# A minibinder interface on a Prescottella DUF7264 protein

The binder covers a surface of the DUF7264 domain-containing protein from Prescottella made up of the N-terminal segment, a patch of strands rich in aromatic side chains, and the neighbouring loops. The 85-residue minibinder lays helix 1 across the aromatic patch, while its strands meet the N-terminal segment and helix 2 meets a loop. All structures and effects on binding described here are computed rather than measured.

Target sequence: MAEKMFGWQPTKRGMILSAGADFAQALRQKNSAGVFPEGTTARIDFVVDDEVIATWPATVEETEVSWLVQSTEADEIPDRAGYRLYISFPFDPPLDMLWFHGAVQRKQ

Starting binder: GYVEAELIDLPDGKTYALNLWVYPEDGDENLYRNAGTTFKKSDSIDKTERLFSYVLIDMAIAYDLSQSEVDQVRKLMDETDKKVQ

Structure prediction before any mutation:
Amino acid sequence: MAEKMFGWQPTKRGMILSAGADFAQALRQKNSAGVFPEGTTARIDFVVDDEVIATWPATVEETEVSWLVQSTEADEIPDRAGYRLYISFPFDPPLDMLWFHGAVQRKQ
Amino acid sequence: GYVEAELIDLPDGKTYALNLWVYPEDGDENLYRNAGTTFKKSDSIDKTERLFSYVLIDMAIAYDLSQSEVDQVRKLMDETDKKVQ
Repeated sequence: MAEKMFGWQPTKRGMILSAGADFAQALRQKNSAGVFPEGTTARIDFVVDDEVIATWPATVEETEVSWLVQSTEADEIPDRAGYRLYISFPFDPPLDMLWFHGAVQRKQ
Repeated sequence: GYVEAELIDLPDGKTYALNLWVYPEDGDENLYRNAGTTFKKSDSIDKTERLFSYVLIDMAIAYDLSQSEVDQVRKLMDETDKKVQ
């Protein structure tokens, strides 16, 4: 049996961006896990050389976290930028969790 | 897949750690996903239950849990609540 690890394991997932295309993505609650409490926020941070170069805030609704980012803004993210997708729950202090991380792969 | 949990009374005598492991449906136990949180023994029941609800939401989306896995996590969290009351 492999030794179990402790702590939160964020999910690694690549992100595709295409020249001239908007970035539209949604993450929806399914399987009746609950609703996002009022005050929940989410964001995507893009990182190059250990610096955050852009942050895209989400729209958060009861069962959905979504982004609609225009291509003029999305085109500014370089190929191979790292990204980190965070959720922040309304706790005291706020509870910040990293759900996804990965690298940008530009297509065309 | 299936979910396991472990409640640890940390050495400071003031803090619990709840650890959760989600194993894949195909049975390869080396490909598990792990989650966890800590909470103080002095935290109210309401505060602890809110924290657990957030962890379940985190796991459900980030790990893409099935309904069975959500139900298992919820059951284990309920059992934990009973142990710490």

Each candidate makes one substitution in the current lead, the best binder design up to that point.

## Helix 1 and the flanking contacts

I61->E replaces a helix 1 isoleucine that rests against target Q29, F36 and W99. The candidate counts as a predicted loser by a wide margin. The glutamate keeps Q29 and W99 and hydrogen-bonds to the target K30 backbone, but loses F36. The new bond probably cannot repay the cost of placing a charge among aromatic rings.

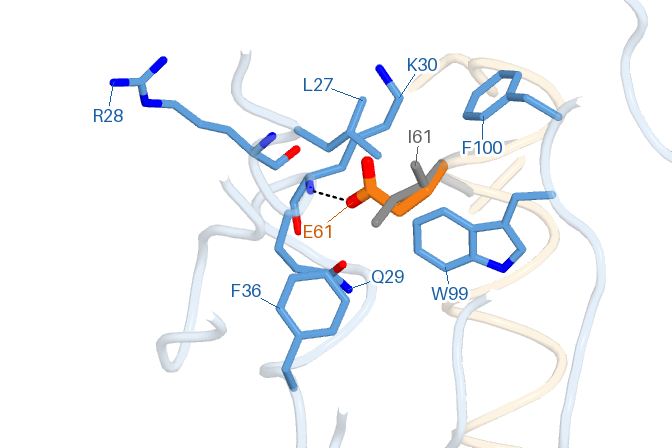
I61->E, with the old side chain in gray, the new one in orange, and target residues including Q29, K30, F36 and W99 in blue. Only one of the repeated predictions is pictured each time, with dashes for its possible hydrogen bonds; the discussion ignores those that don't recur across predictions.

N19->D alters a strand 2 asparagine that lies against target F6. Compared with the current lead, it produces much looser predicted binding. No reliable bound arrangement emerges. Because the two side chains are nearly the same shape, the likely difficulty is negative charge beside the phenyl ring.

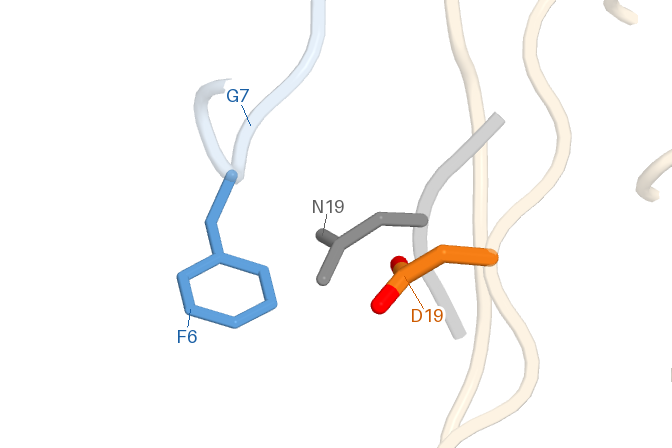
N19->D with target F6 and G7.

V70->R exchanges a helix 2 valine in contact with target A33. For this candidate, expected binding is far lower. The binder cannot be placed with confidence, perhaps because a long, charged side chain does not fit where a compact nonpolar one meets the target loop.

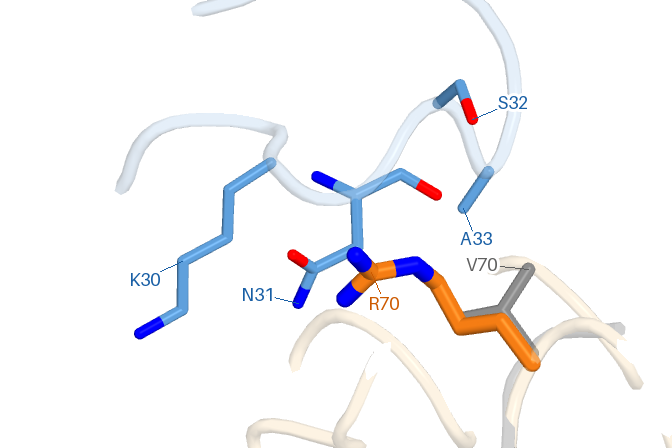
V70->R laid onto the earlier design's pose, with target K30, N31, S32 and A33.

D64->R reverses the charge of a binder loop residue that forms a salt bridge with target K30. The substitution appears to impair modelled binding. The arginine only grazes target R13 and the bridge is gone, suggesting that this basic part of the target prefers an acidic partner.

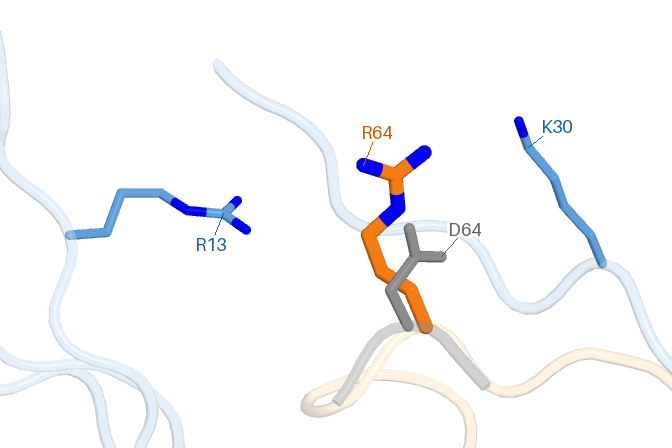
D64->R with target R13 and K30.

## The edges of the aromatic patch

A35->M enlarges a strand 3 alanine that sits against target W8. With it in place, the binder is predicted to underperform the current lead. The methionine keeps W8 and reaches target M97, but binder W21 and N34 lose contacts with target M5. The extra bulk may shift the target's N-terminal segment along the binder's sheet.

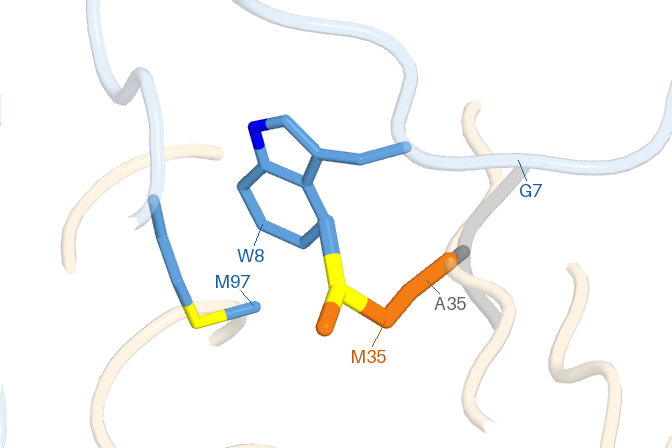
A35->M with target G7, W8 and M97.

R33->E reverses the charge of a binder loop residue that only brushes target Q9. In this binder, it sharply reduces predicted binding. The complex has no dependable pose. So slight an original contact does not explain the result, although altered local electrostatics could contribute.

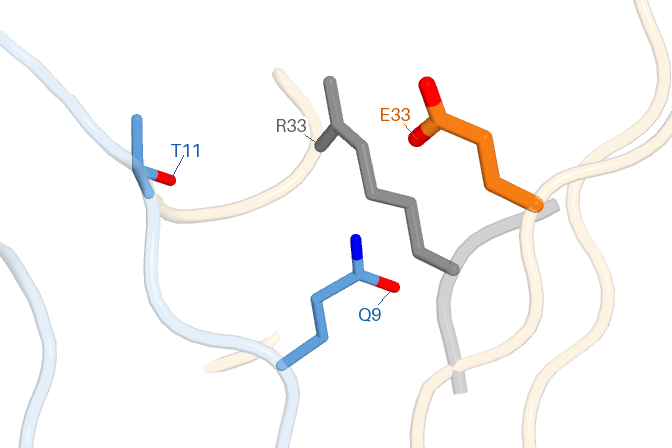
R33->E with target Q9 and T11.

L56->Q puts an amide in place of a helix 1 leucine that touches target A33. The candidate emerges as a heavy loser in predicted binding. Its position on the target is uncertain. Taken with V70->R, this suggests that A33 is best met by nonpolar side chains, though the leucine may also support the binder's fold.

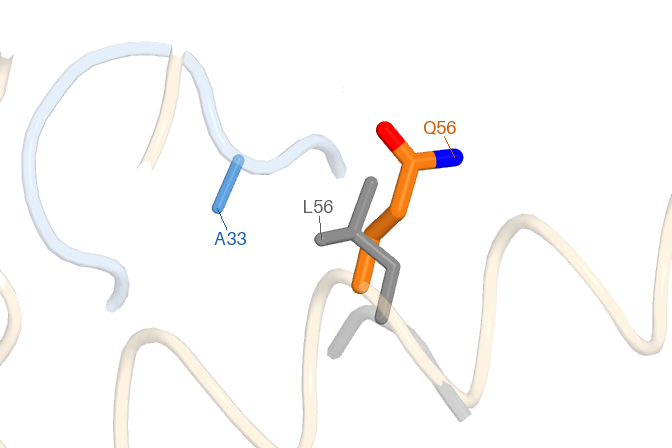
L56->Q with target A33.

L51->Y introduces an aromatic ring where a helix 1 leucine leans on target F91. Relative to the current lead, it gives much looser computed binding. No convincing complex forms in the prediction. Tyrosine may be too large or rigid for a site where binder K47, R50 and Y54 also gather around F91.

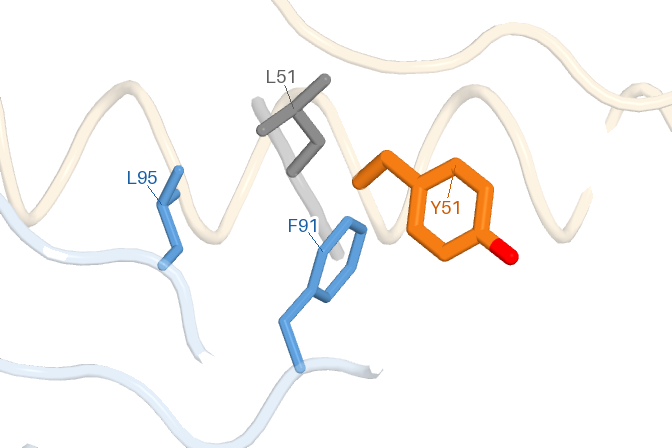
L51->Y superimposed on the earlier design's pose, with target F91 and L95.

## Helix 2 and the rim of the interface

D64->W replaces the binder aspartate paired with target K30 by a large, neutral ring system. Predicted binding for this candidate is far lower. Its pose is unresolved. Both replacements tried here remove the negative charge, which points to a role for the salt bridge, and tryptophan may add crowding.

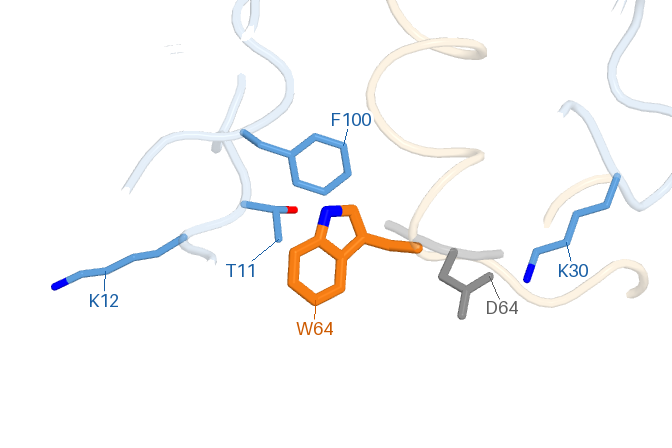
D64->W laid onto the earlier design's pose, with target T11, K12, K30 and F100.

D81->L changes a helix 2 aspartate that makes no consistent contact with the target. It appears to improve predicted binding, and the candidate becomes the current lead. The leucine makes no consistent contact either. Elsewhere, binder Q67 gains a hydrogen bond to the target S32 backbone, and binder I61 loses target Q29. These shifts offer no clear explanation, but leucine favors helices more than aspartate does and may steady helix 2.

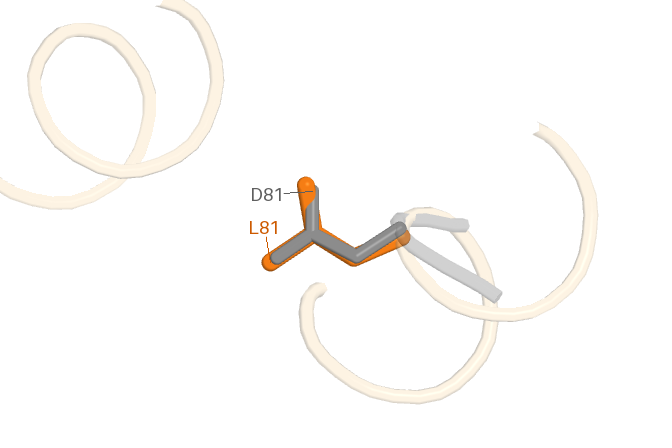
D81->L, with no target residue near enough to be drawn.

Y63->W enlarges a helix 1 aromatic that contacts target W8 and Q9 and hydrogen-bonds to the Q9 backbone. With this substitution, the binder roughly matches the current lead in predicted binding, and the tyrosine stays. Tryptophan reproduces the same interactions, so either ring, each bearing a hydrogen-bond donor, seems to serve.

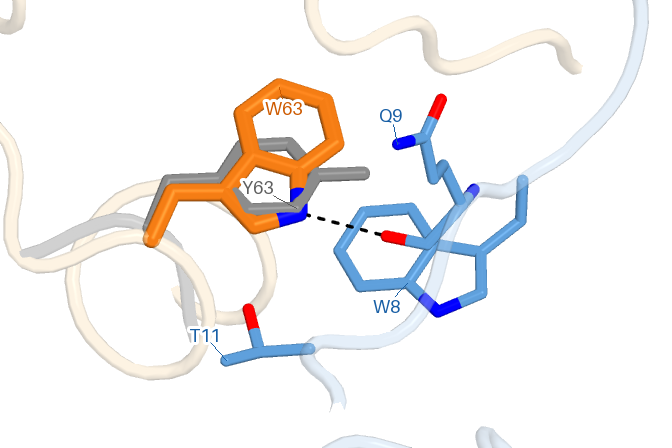
Y63->W with target W8, Q9 and T11.

Y32->E replaces a binder loop tyrosine that hydrogen-bonds to the target M5 backbone. In this binder, it boosts modelled binding and is carried forward with D81->L. The glutamate gives up that bond and merely skims target Q9, while binder W21 regains contact with target F6 and binder I61 with target Q29. The benefit may be indirect, with a flexible, well-solvated side chain letting other parts of the interface settle.

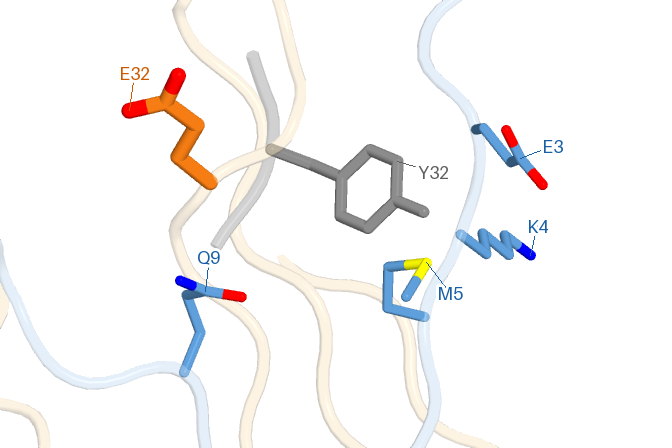
Y32->E with target E3, K4, M5 and Q9.

R74->D exchanges a helix 2 arginine that hydrogen-bonds to the target S32 backbone. The candidate is a predicted loser against the current lead. The aspartate has no lasting contact with the target, probably because it is too short and cannot donate a hydrogen bond to a backbone carbonyl.

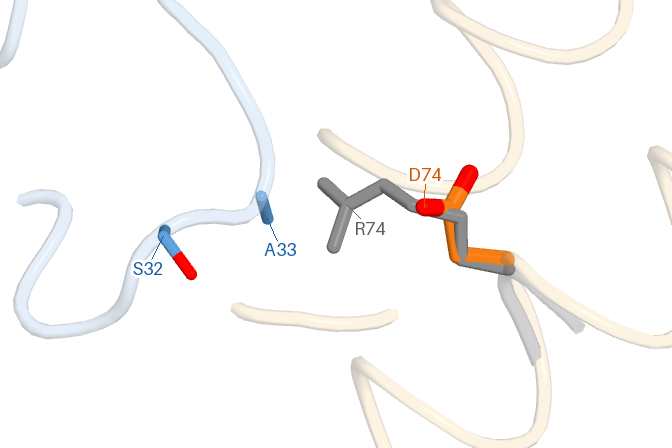
R74->D with target S32 and A33.

S66->N modifies a binder loop serine in glancing contact with target N31. Compared with the current lead, it produces roughly equivalent predicted binding and is not adopted. The asparagine touches N31 just as lightly, suggesting that neither side chain contributes much.

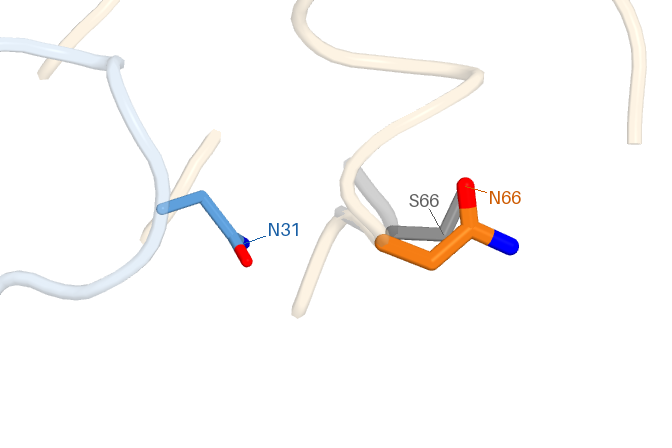
S66->N with target N31.

## Around target W8, W99 and S32

A62->E lengthens a helix 1 alanine that nestles against target W8 and W99 and hydrogen-bonds through its backbone to target T11. Computed binding is far lower. No trustworthy pose remains, most likely because the space beside the tryptophans accommodates neither the bulk nor the charge.

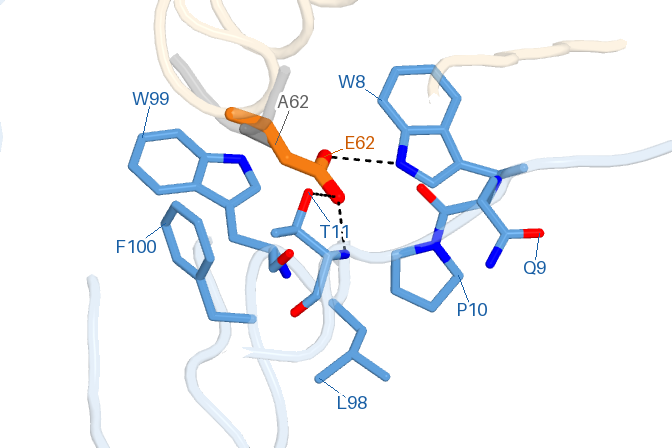
A62->E with target residues including W8, T11, W99 and F100.

A62->S adds only a hydroxyl to the same alanine beside target W8 and W99. It appears to impair predicted binding, though less than glutamate does. The serine keeps the backbone bond and adds hydrogen bonds to target T11 and the W99 backbone, but no longer packs against either tryptophan. Nonpolar contact seems to be worth more here than the added polar bonds.

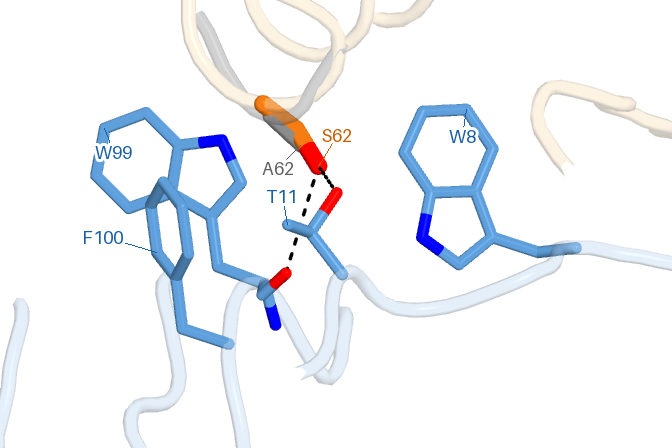
A62->S with target W8, T11, W99 and F100.

D58->S shortens a helix 1 aspartate that lies against target W8, M97 and W99 and hydrogen-bonds to W99. With it in place, the binder is predicted to outperform the current lead, and the substitution is kept. The serine preserves all these interactions. In addition, binder I57 reaches target W99, binder Y54 meets target P90, and binder R50 bonds to the P90 backbone. A neutral hydroxyl probably costs less to bury in this hydrophobic patch than a carboxylate.

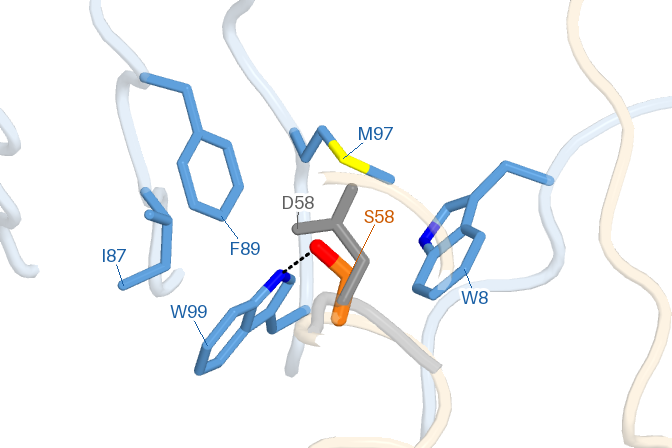
D58->S with target W8, I87, F89, M97 and W99.

Q67->A trims a helix 2 glutamine that hydrogen-bonds to the side chain and backbone of target S32. In this binder, it does not appreciably alter expected binding, and the glutamine is retained. The alanine rests against target N31 instead. The lost bonds may be worth little in competition with water, or the new contact may offset them.

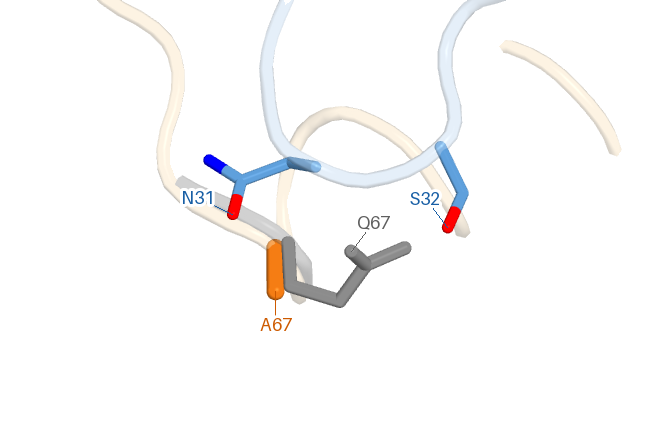
Q67->A with target N31 and S32.

## The whole interface

The best design combines Y32->E, D58->S and D81->L. Its predicted binding is far better than that of the starting design, and its interface is modelled with confidence.

Final binder: GYVEAELIDLPDGKTYALNLWVYPEDGDENLERNAGTTFKKSDSIDKTERLFSYVLISMAIAYDLSQSEVDQVRKLMDETLKKVQ

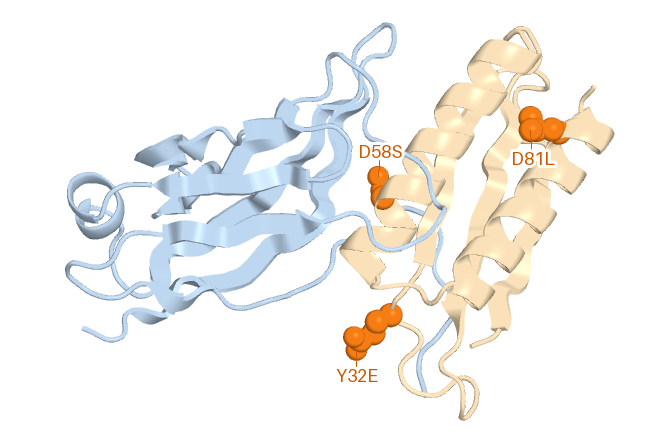
The final complex, with the target in pale blue, the binder in pale orange, and the side chains that differ from the start as orange spheres.

The predictions favor a largely nonpolar helix 1 face against the target's hydrophobic residues. This means binder leucines at 51 and 56 for target F91 and A33, isoleucine at 61 for target F36 and W99, and alanine at 62 beside target W8 and W99. Binder position 58 does better with a small, neutral hydrogen-bonding side chain, and 63 accepts tyrosine or tryptophan. Binder Y54 and I57 also pack broadly, but remain untested.

Around this core, the predictions favor neutral binder N19 against target F6, small binder A35 against target W8, and compact binder V70 against target A33. They also favor an acid at binder position 64 for target K30, and a long hydrogen-bond donor at 74 for the target S32 backbone. Binder positions 66 and 67 tolerate the changes tried, while binder E32, R33 and L81 are preferred for reasons that direct contacts leave unclear.

The changes to avoid, on these predictions, are charge against the aromatic residues, extra bulk at closely packed positions, charge reversal at binder positions 33, 64 and 74, and hydrogen bonds gained at the expense of nonpolar packing in the core.